The target is a bacterial DUF503 domain-containing protein.

Target sequence: MTIGLLEVKIKIDNSHSLKEKRMILRSLKERLRNKFNIAISEVGEQDKWQISQLCLVSVNTDKRFLNSLLCKIMEFIQNFPQIEVIDYHTEFI

Starting minibinder: NLAGFSPALKQRIFMPGLGAILKRRLKKRGLSKRYKPVYEDARRQARETIRENLGEVEEYIREEKDEELREALEEELEEYRRQ

Folding the sequences together gives this model.
Amino acid sequence: MTIGLLEVKIKIDNSHSLKEKRMILRSLKERLRNKFNIAISEVGEQDKWQISQLCLVSVNTDKRFLNSLLCKIMEFIQNFPQIEVIDYHTEFI
Amino acid sequence: NLAGFSPALKQRIFMPGLGAILKRRLKKRGLSKRYKPVYEDARRQARETIRENLGEVEEYIREEKDEELREALEEELEEYRRQ
């Protein structure tokens, strides 16, 4: 079994409170869970209004499948409204 | 018989094991605290999946040859039954 892990740091444009950030993050996370078979949570920058560190994970026996999945997730995030990707990295564990 | 599982069902069955596997592998790296929210999300989804697909999960465990995945699924099934 291989775990594909993606950490991504994002900027949330025009967020003026933690409440606004949480609403946008909830929408993003729900859409990702509905479209992809992943676990996801915020793992850093919880106290920032316009920055979040997200972690997504999935599992499969096929590492090539996982790599393709993580690429598709990155494309989805990069095209999500009000979201800018600052940086990201992937790991297979 | 794993041949009777659709690719979509197989992926859903792998998710219940994800939390336990992730916790074990990240514990060895000293990172489990940082990723606790992610494996908690995986564990929450595991309970929902088991509730909706109990018979399929039990059948998968009996036939799964990957020891790590089987043990992870057994752990999640035990947790589900205690609640």

Every structure and binding effect described here is computed, not measured.

## Step 1: Position 37

Does P37A reduce the binder's predicted affinity for the target? No, it leaves it about as is. In the binder's helix 2, proline and alanine alike only graze target S41 and E42, so there seems little to lose. The starting design remains the incumbent, the best so far, on which each step builds.

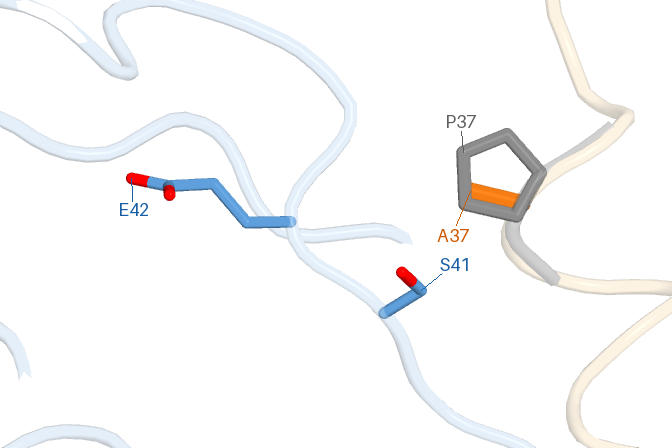
P37A near target S41 and E42, with the old side chain gray, the new one orange and target residues blue. Only one of the repeated predictions is pictured each time, with dashes for its possible hydrogen bonds; only those that persist from model to model count as bonds in the text.

## Step 2: Position 11

What does Q11M do to modelled binding? It leaves it essentially unchanged. This helix 1 glutamine packs against target N37 and hydrogen-bonds to target S58. Methionine keeps only a backbone hydrogen bond to N37, so the polar side chain appears dispensable here. The incumbent stays.

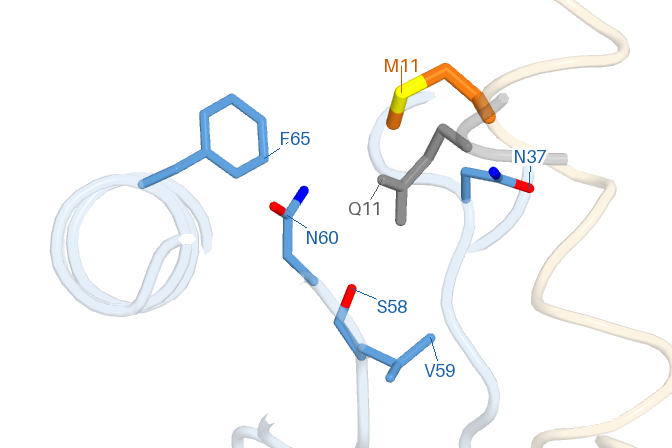
Q11M with target N37, S58, V59, N60 and F65.

## Step 3: Positions 14 and 69

With F14Y and L69F, is predicted binding stronger or weaker? Stronger. In helix 1, tyrosine keeps phenylalanine's packing on target M1 and T61, though not N60. In helix 3, F69 rests on M1 as leucine did. Binder A8 also gains target F65, and binder V38 gains target I40. Aromatic rings may suit the flexible, greasy M1 side chain, but neither substitution can be credited alone. Both enter the incumbent.

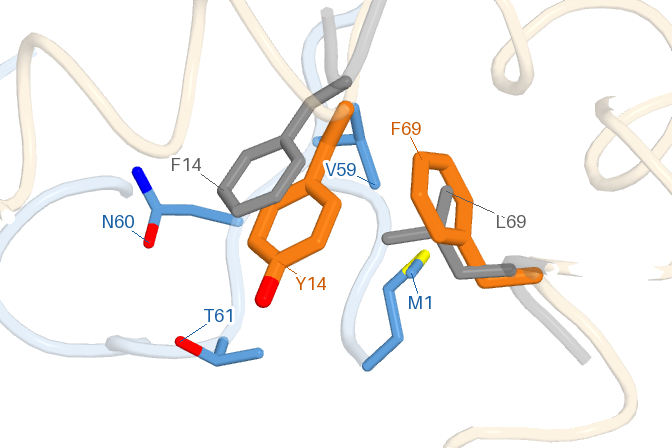
F14Y and L69F with target M1, V59, N60 and T61.

## Step 4: Positions 29 and 45

Do R29H and Q45W reduce computed affinity? Yes, they do. R29, in helix 1, forms a salt bridge with target E91 and packs on target I93; the shorter, mostly neutral histidine holds neither. In helix 2, W45 trades glutamine's hydrogen bond to the target's I38 backbone for packing on target N37. Either polar loss could be responsible, and the pair is dropped.

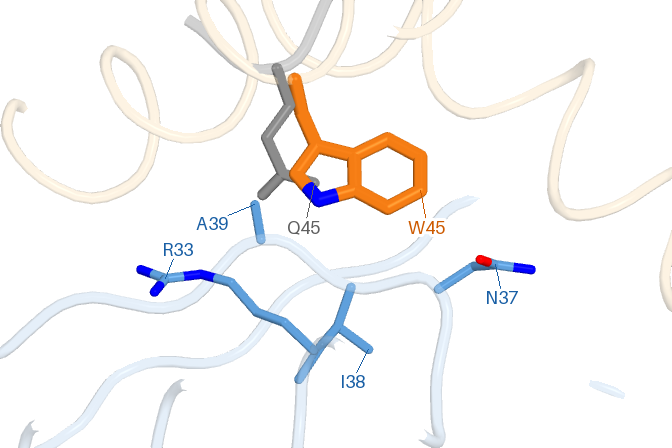
Q45W with target R33, N37, I38 and A39.

## Step 5: Position 35

How does Y35N affect predicted binding? It impairs it severely. From helix 2, the tyrosine lies across target L5, E7 and C55 and hydrogen-bonds to E7. Asparagine hardly reaches any of them. This patch of the target's strands apparently needs a large side chain, which a small polar group cannot replace. Y35 stays.

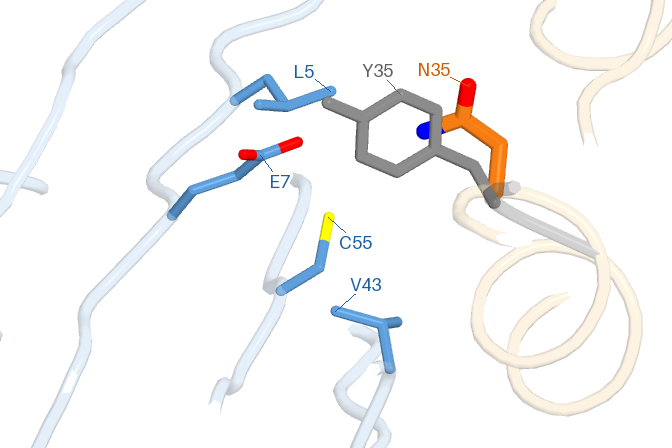
Y35N with target L5, E7, V43 and C55.

## Step 6: Positions 7 and 15

Which word fits the modelled binding of the P7N, M15A variant, stronger or weaker? Weaker. In helix 1, N7 keeps proline's packing on target F65 but loses its backbone hydrogen bond to target N60. Alanine is too short to follow M15 onto target N37 and I38. That lost packing is a plausible cause, though it is not isolated. Neither substitution is kept.

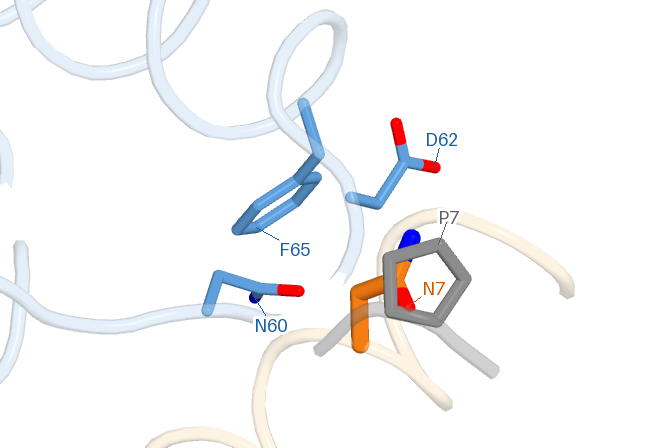
P7N with target N60, D62 and F65.

## Step 7: Position 41

Does D41V lower predicted affinity? No, it stays about level. The helix 2 aspartate forms a salt bridge with target R33, hydrogen-bonds to the target's I40 backbone and packs on target A39. Valine keeps only the packing. However, binder R44 no longer sits near the like-charged R33, and binder P37 and Q45 gain packing, which may offset the losses. The incumbent keeps D41.

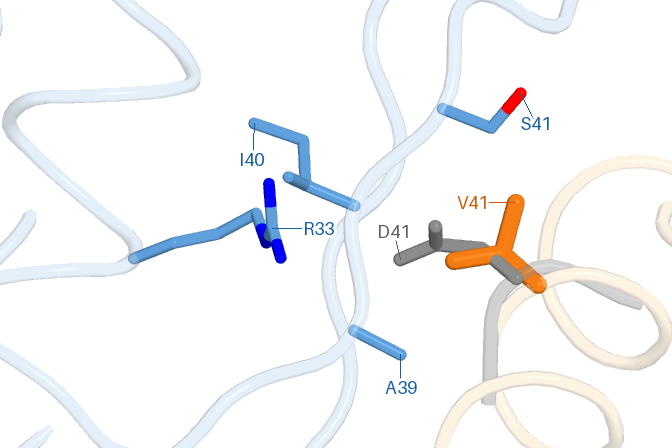
D41V with target R33, A39, I40 and S41.

## Step 8: Positions 37 and 41

What do P37Y and D41M do to computed binding? They impair it. Y37 reaches target V43, beyond the incumbent's proline, but M41 gives up aspartate's polar bonds and only brushes target I40 and S41. Both M41 and binder V38 lack packing on target A39. Since valine shed the same polar bonds harmlessly, lost packing or added bulk is the likelier cause. Both are discarded.

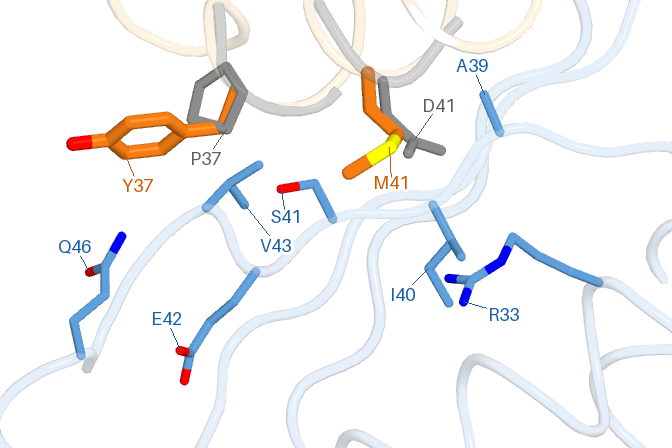
D41M and P37Y with target R33, A39, I40, S41 and V43.

## Step 9: Positions 8 and 41

Is the A8N, D41F variant predicted to bind more strongly or more weakly? More weakly. In helix 1, polar N8 loses most of alanine's contact with target F65. F41 packs on target R33 and A39 without aspartate's polar bonds, and binder Q45 loses its hydrogen bond to the target's I38 backbone. The ring may disturb its neighbours, but the blame cannot be divided. The incumbent holds.

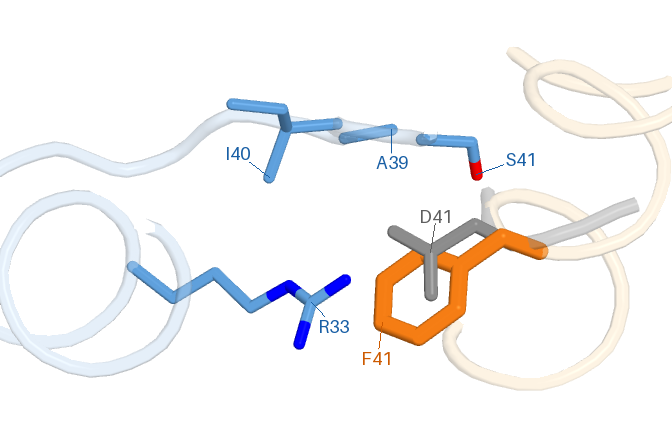
D41F with target R33, A39, I40 and S41.

## Step 10: Along helix 2

Do K33E, P37K, R44E and Q45I reduce modelled affinity? Yes, they reduce it. Binder positions 33 and 37 make little or no contact before or after. E44 removes the like-charge clash with target R33 but forms no salt bridge. I45 packs on target A39 and cannot make glutamine's hydrogen bond to the target's I38 backbone. That bond is also missing in steps 4 and 9, which suggests it is useful. None is adopted.

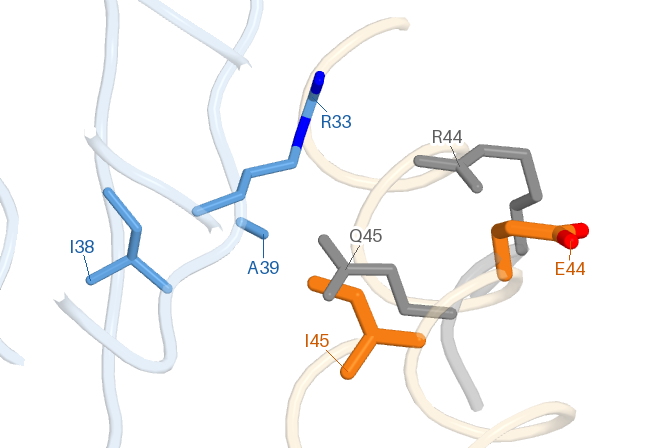
Q45I and R44E with target R33, I38 and A39.

## Step 11: Positions 42 and 66

What effect do A42D and D66N have on predicted binding? They impair it badly, and the variant cannot be placed reliably on the target. In the incumbent, A42 in helix 2 only skims target A39, and D66, in a loop, skims target M1. Such faint contacts explain little, though a charge forced against nonpolar A39 could be costly. The pair is rejected.

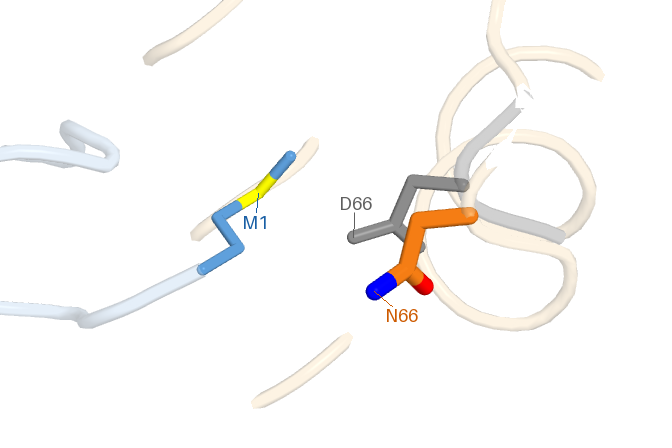
D66N near target M1, with the variant overlaid on the incumbent's pose.

## Step 12: Positions 18 and 25

Stronger or weaker: how does the L18Y, R25A variant bind in the model? Much weaker, and the binder shifts. In helix 1, L18 nestles against target I3, V57, S58 and V59, while R25 packs on target I93 and hydrogen-bonds to the backbones of target M1 and I93. Y18 leaves I3 and V57, packs on target N37 and V59, and hydrogen-bonds to S58 and the V59 backbone. A25 merely packs on I3. An oversized ring, a lost arginine anchor or both may unseat the helix. Neither is kept.

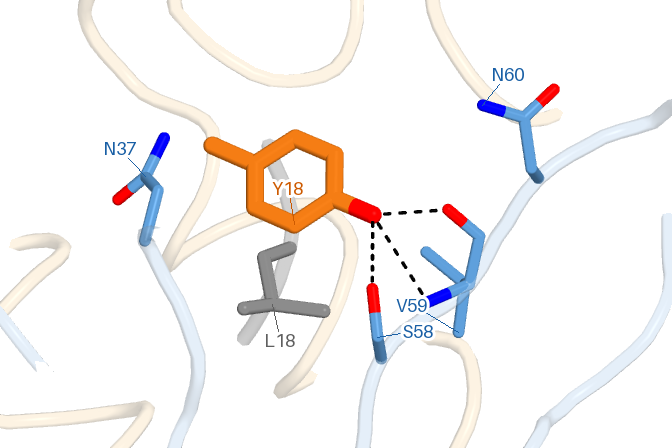
L18Y with target N37, S58, V59 and N60, with the old binder overlaid on the new pose.

## Step 13: Position 21

Does I21V reduce computed affinity? No, it is about the same. The helix 1 isoleucine packs on target M1 and I3, and the smaller valine keeps only I3. Binder D66 gains M1, while binder P7 and A8 leave target F65. These changes may roughly cancel. The incumbent keeps I21.

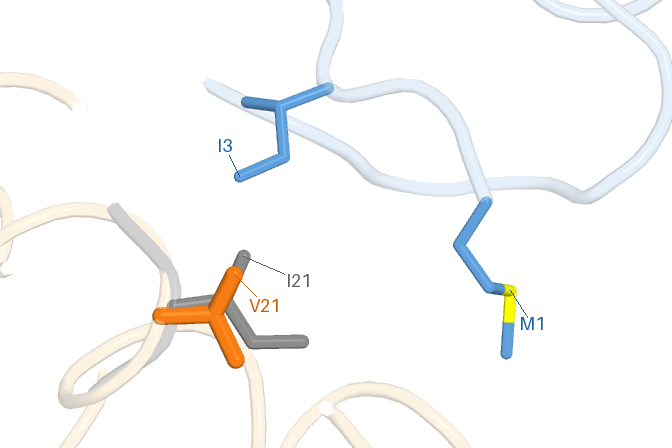
I21V with target M1 and I3.

## Step 14: Helix 1 and position 66

What do I21L, L22W, L26R and D66Y do to predicted binding? They weaken it drastically, leaving no trustworthy placement. In the incumbent, I21 packs on target M1 and I3, and L22 on target I3 and V57. L26 and D66 lightly touch target I93 and M1, respectively. Tryptophan may overfill L22's hydrophobic site, but the cause cannot be singled out. The set is dropped.

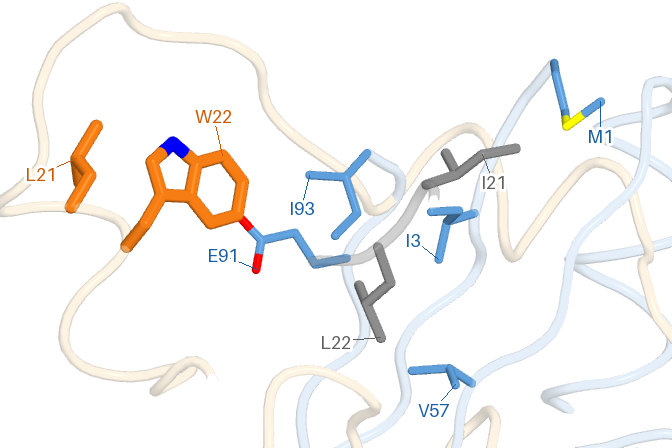
L22W and I21L with target M1, I3, V57, E91 and I93, with the variant overlaid on the incumbent's pose.

## Step 15: Position 21 again

With I21L alone, is modelled binding stronger or weaker? Stronger. Leucine keeps isoleucine's packing on target I3 and releases target M1, whose backbone now hydrogen-bonds to binder D66. Binder P7 and A8 again leave target F65. Valine does much the same without a gain, so the contacts do not explain the difference; leucine's greater preference for helices might. I21L joins the incumbent, and by itself cannot account for step 14.

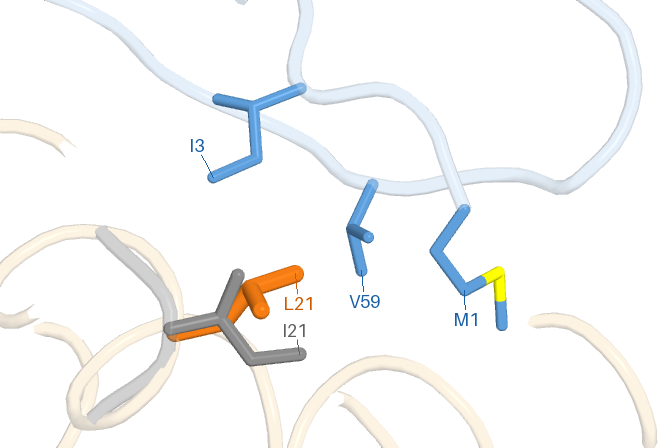
I21L with target M1, I3 and V59.

## Step 16: Across helices 1 and 2

Do L18M, R25E, R34I and D41Y cut predicted affinity? Yes, sharply, and no dependable bound arrangement emerges. The substitutions alter L18's hydrophobic fit, reverse R25's charge near the target's chain ends, and remove the salt bridges from binder R34 to target E7 and from binder D41 to target R33. These disruptions may add up. The incumbent stands.

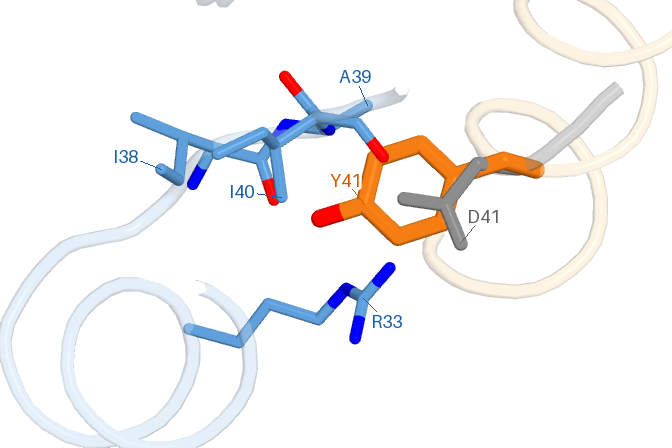
D41Y with target R33, I38, A39 and I40, with the variant overlaid on the incumbent's pose.

## Step 17: A loop and helix 2

How do F5W, R34K, P37G and G55P affect computed binding? They enhance it. K34 preserves arginine's salt bridge with target E7, and G37, like proline, only grazes target S41. Binder positions 5, in a loop, and 55, in helix 2, have no lasting target contact before or after. Elsewhere, binder Q11 gains hydrogen bonds to target S58 and the V59 backbone, and binder Y14 gains packing on target T61. The benefit may therefore be indirect, through the binder's shape. All four are carried forward.

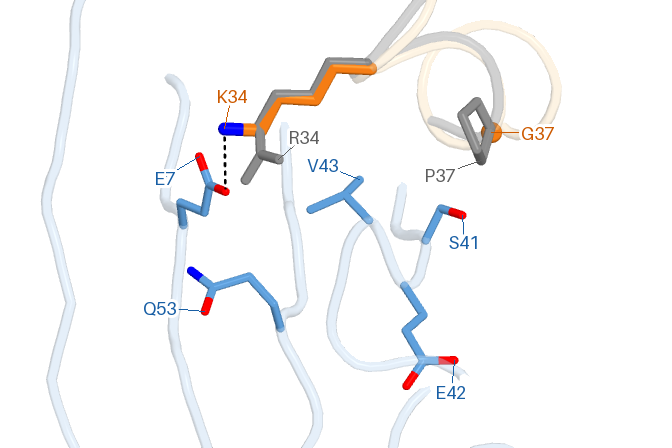
R34K and P37G with target E7, S41, E42, V43 and Q53.

## Step 18: Position 18

Does L18I make predicted binding stronger or weaker? Weaker. Isoleucine still packs on target V57, S58 and V59 but misses target I3. Binder Y14 also loses target T61, and binder V38 loses target S41. The two side chains are equal in size and similarly hydrophobic, so shape probably matters: isoleucine branches closer to the backbone. L18 stays.

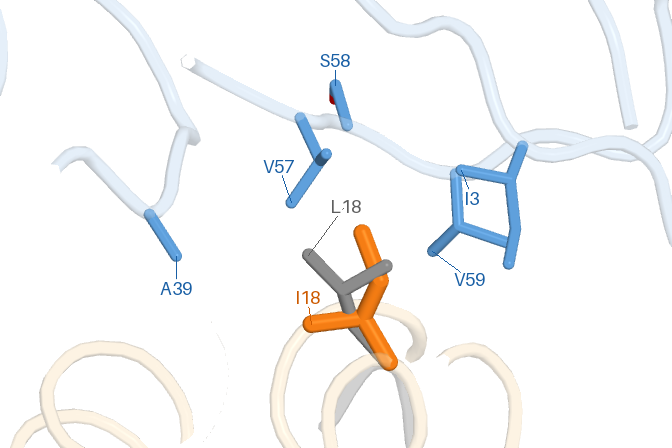
L18I with target I3, A39, V57, S58 and V59.

## Step 19: Positions 12, 18, 35 and 60

Do R12M, L18I, Y35F and Y60R reduce modelled affinity? Yes, greatly. Before and after, binder positions 12 and 60 only brush target N37 and M1, respectively. Of leucine's partners, I18 keeps only target V59. F35 packs on target L5 and C55 but lacks the hydroxyl that bonds to target E7. L18I is already harmful alone, and the missing hydrogen bond may deepen the loss. None is kept.

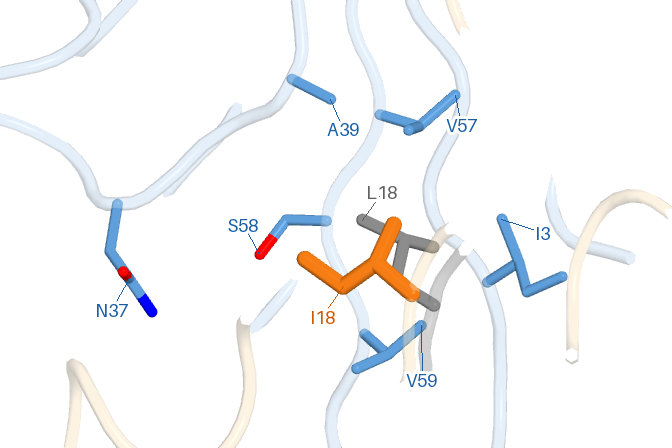
L18I with target I3, N37, A39, V57, S58 and V59.

## What this target wants

The best design overall carries F5W, F14Y, I21L, R34K, P37G, G55P and L69F. It is predicted to bind far better than the start, with a confidently modelled interface.

Final sequence: NLAGWSPALKQRIYMPGLGALLKRRLKKRGLSKKYKGVYEDARRQARETIRENLPEVEEYIREEKDEEFREALEEELEEYRRQ

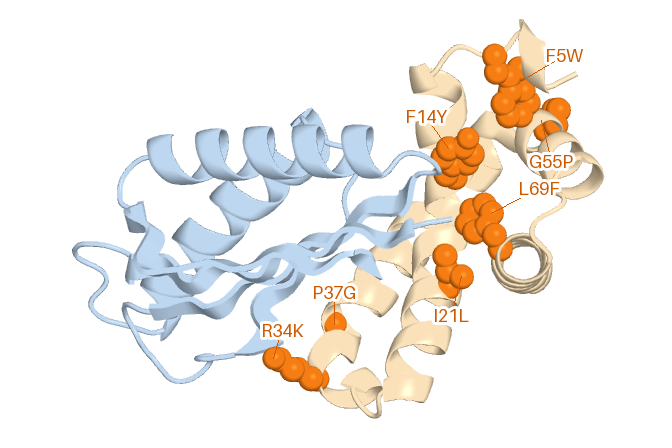
The final complex, with the target pale blue, the binder pale orange and side chains that differ from the start as orange spheres.

The predictions favor a hydrophobic stripe on helix 1, with leucines at binder positions 18, 21 and 22 covering the target's I3 and V57–V59 patch, and M15 alongside on target N37 and I38. On helix 2, they favor tyrosine at 35, packing on target C55 and hydrogen-bonding to target E7, while V38 supplies compact packing. Aromatic residues at binder 14 and 69 suit target M1.

Around this core, the favored designs keep R25 by the target's chain ends, positive charges at binder 29 and 34 facing target E91 and E7, and Q45 bonding to the target's I38 backbone. Evidence for these comes only from combined substitutions. Binder positions 11, 37 and 41 tolerate at least some change.

The clearest things to avoid are a small polar residue at binder 35 and isoleucine at 18. Bulky residues at 18, 22 or 41 and a charge at 42 also warrant caution, although each appears only alongside other substitutions.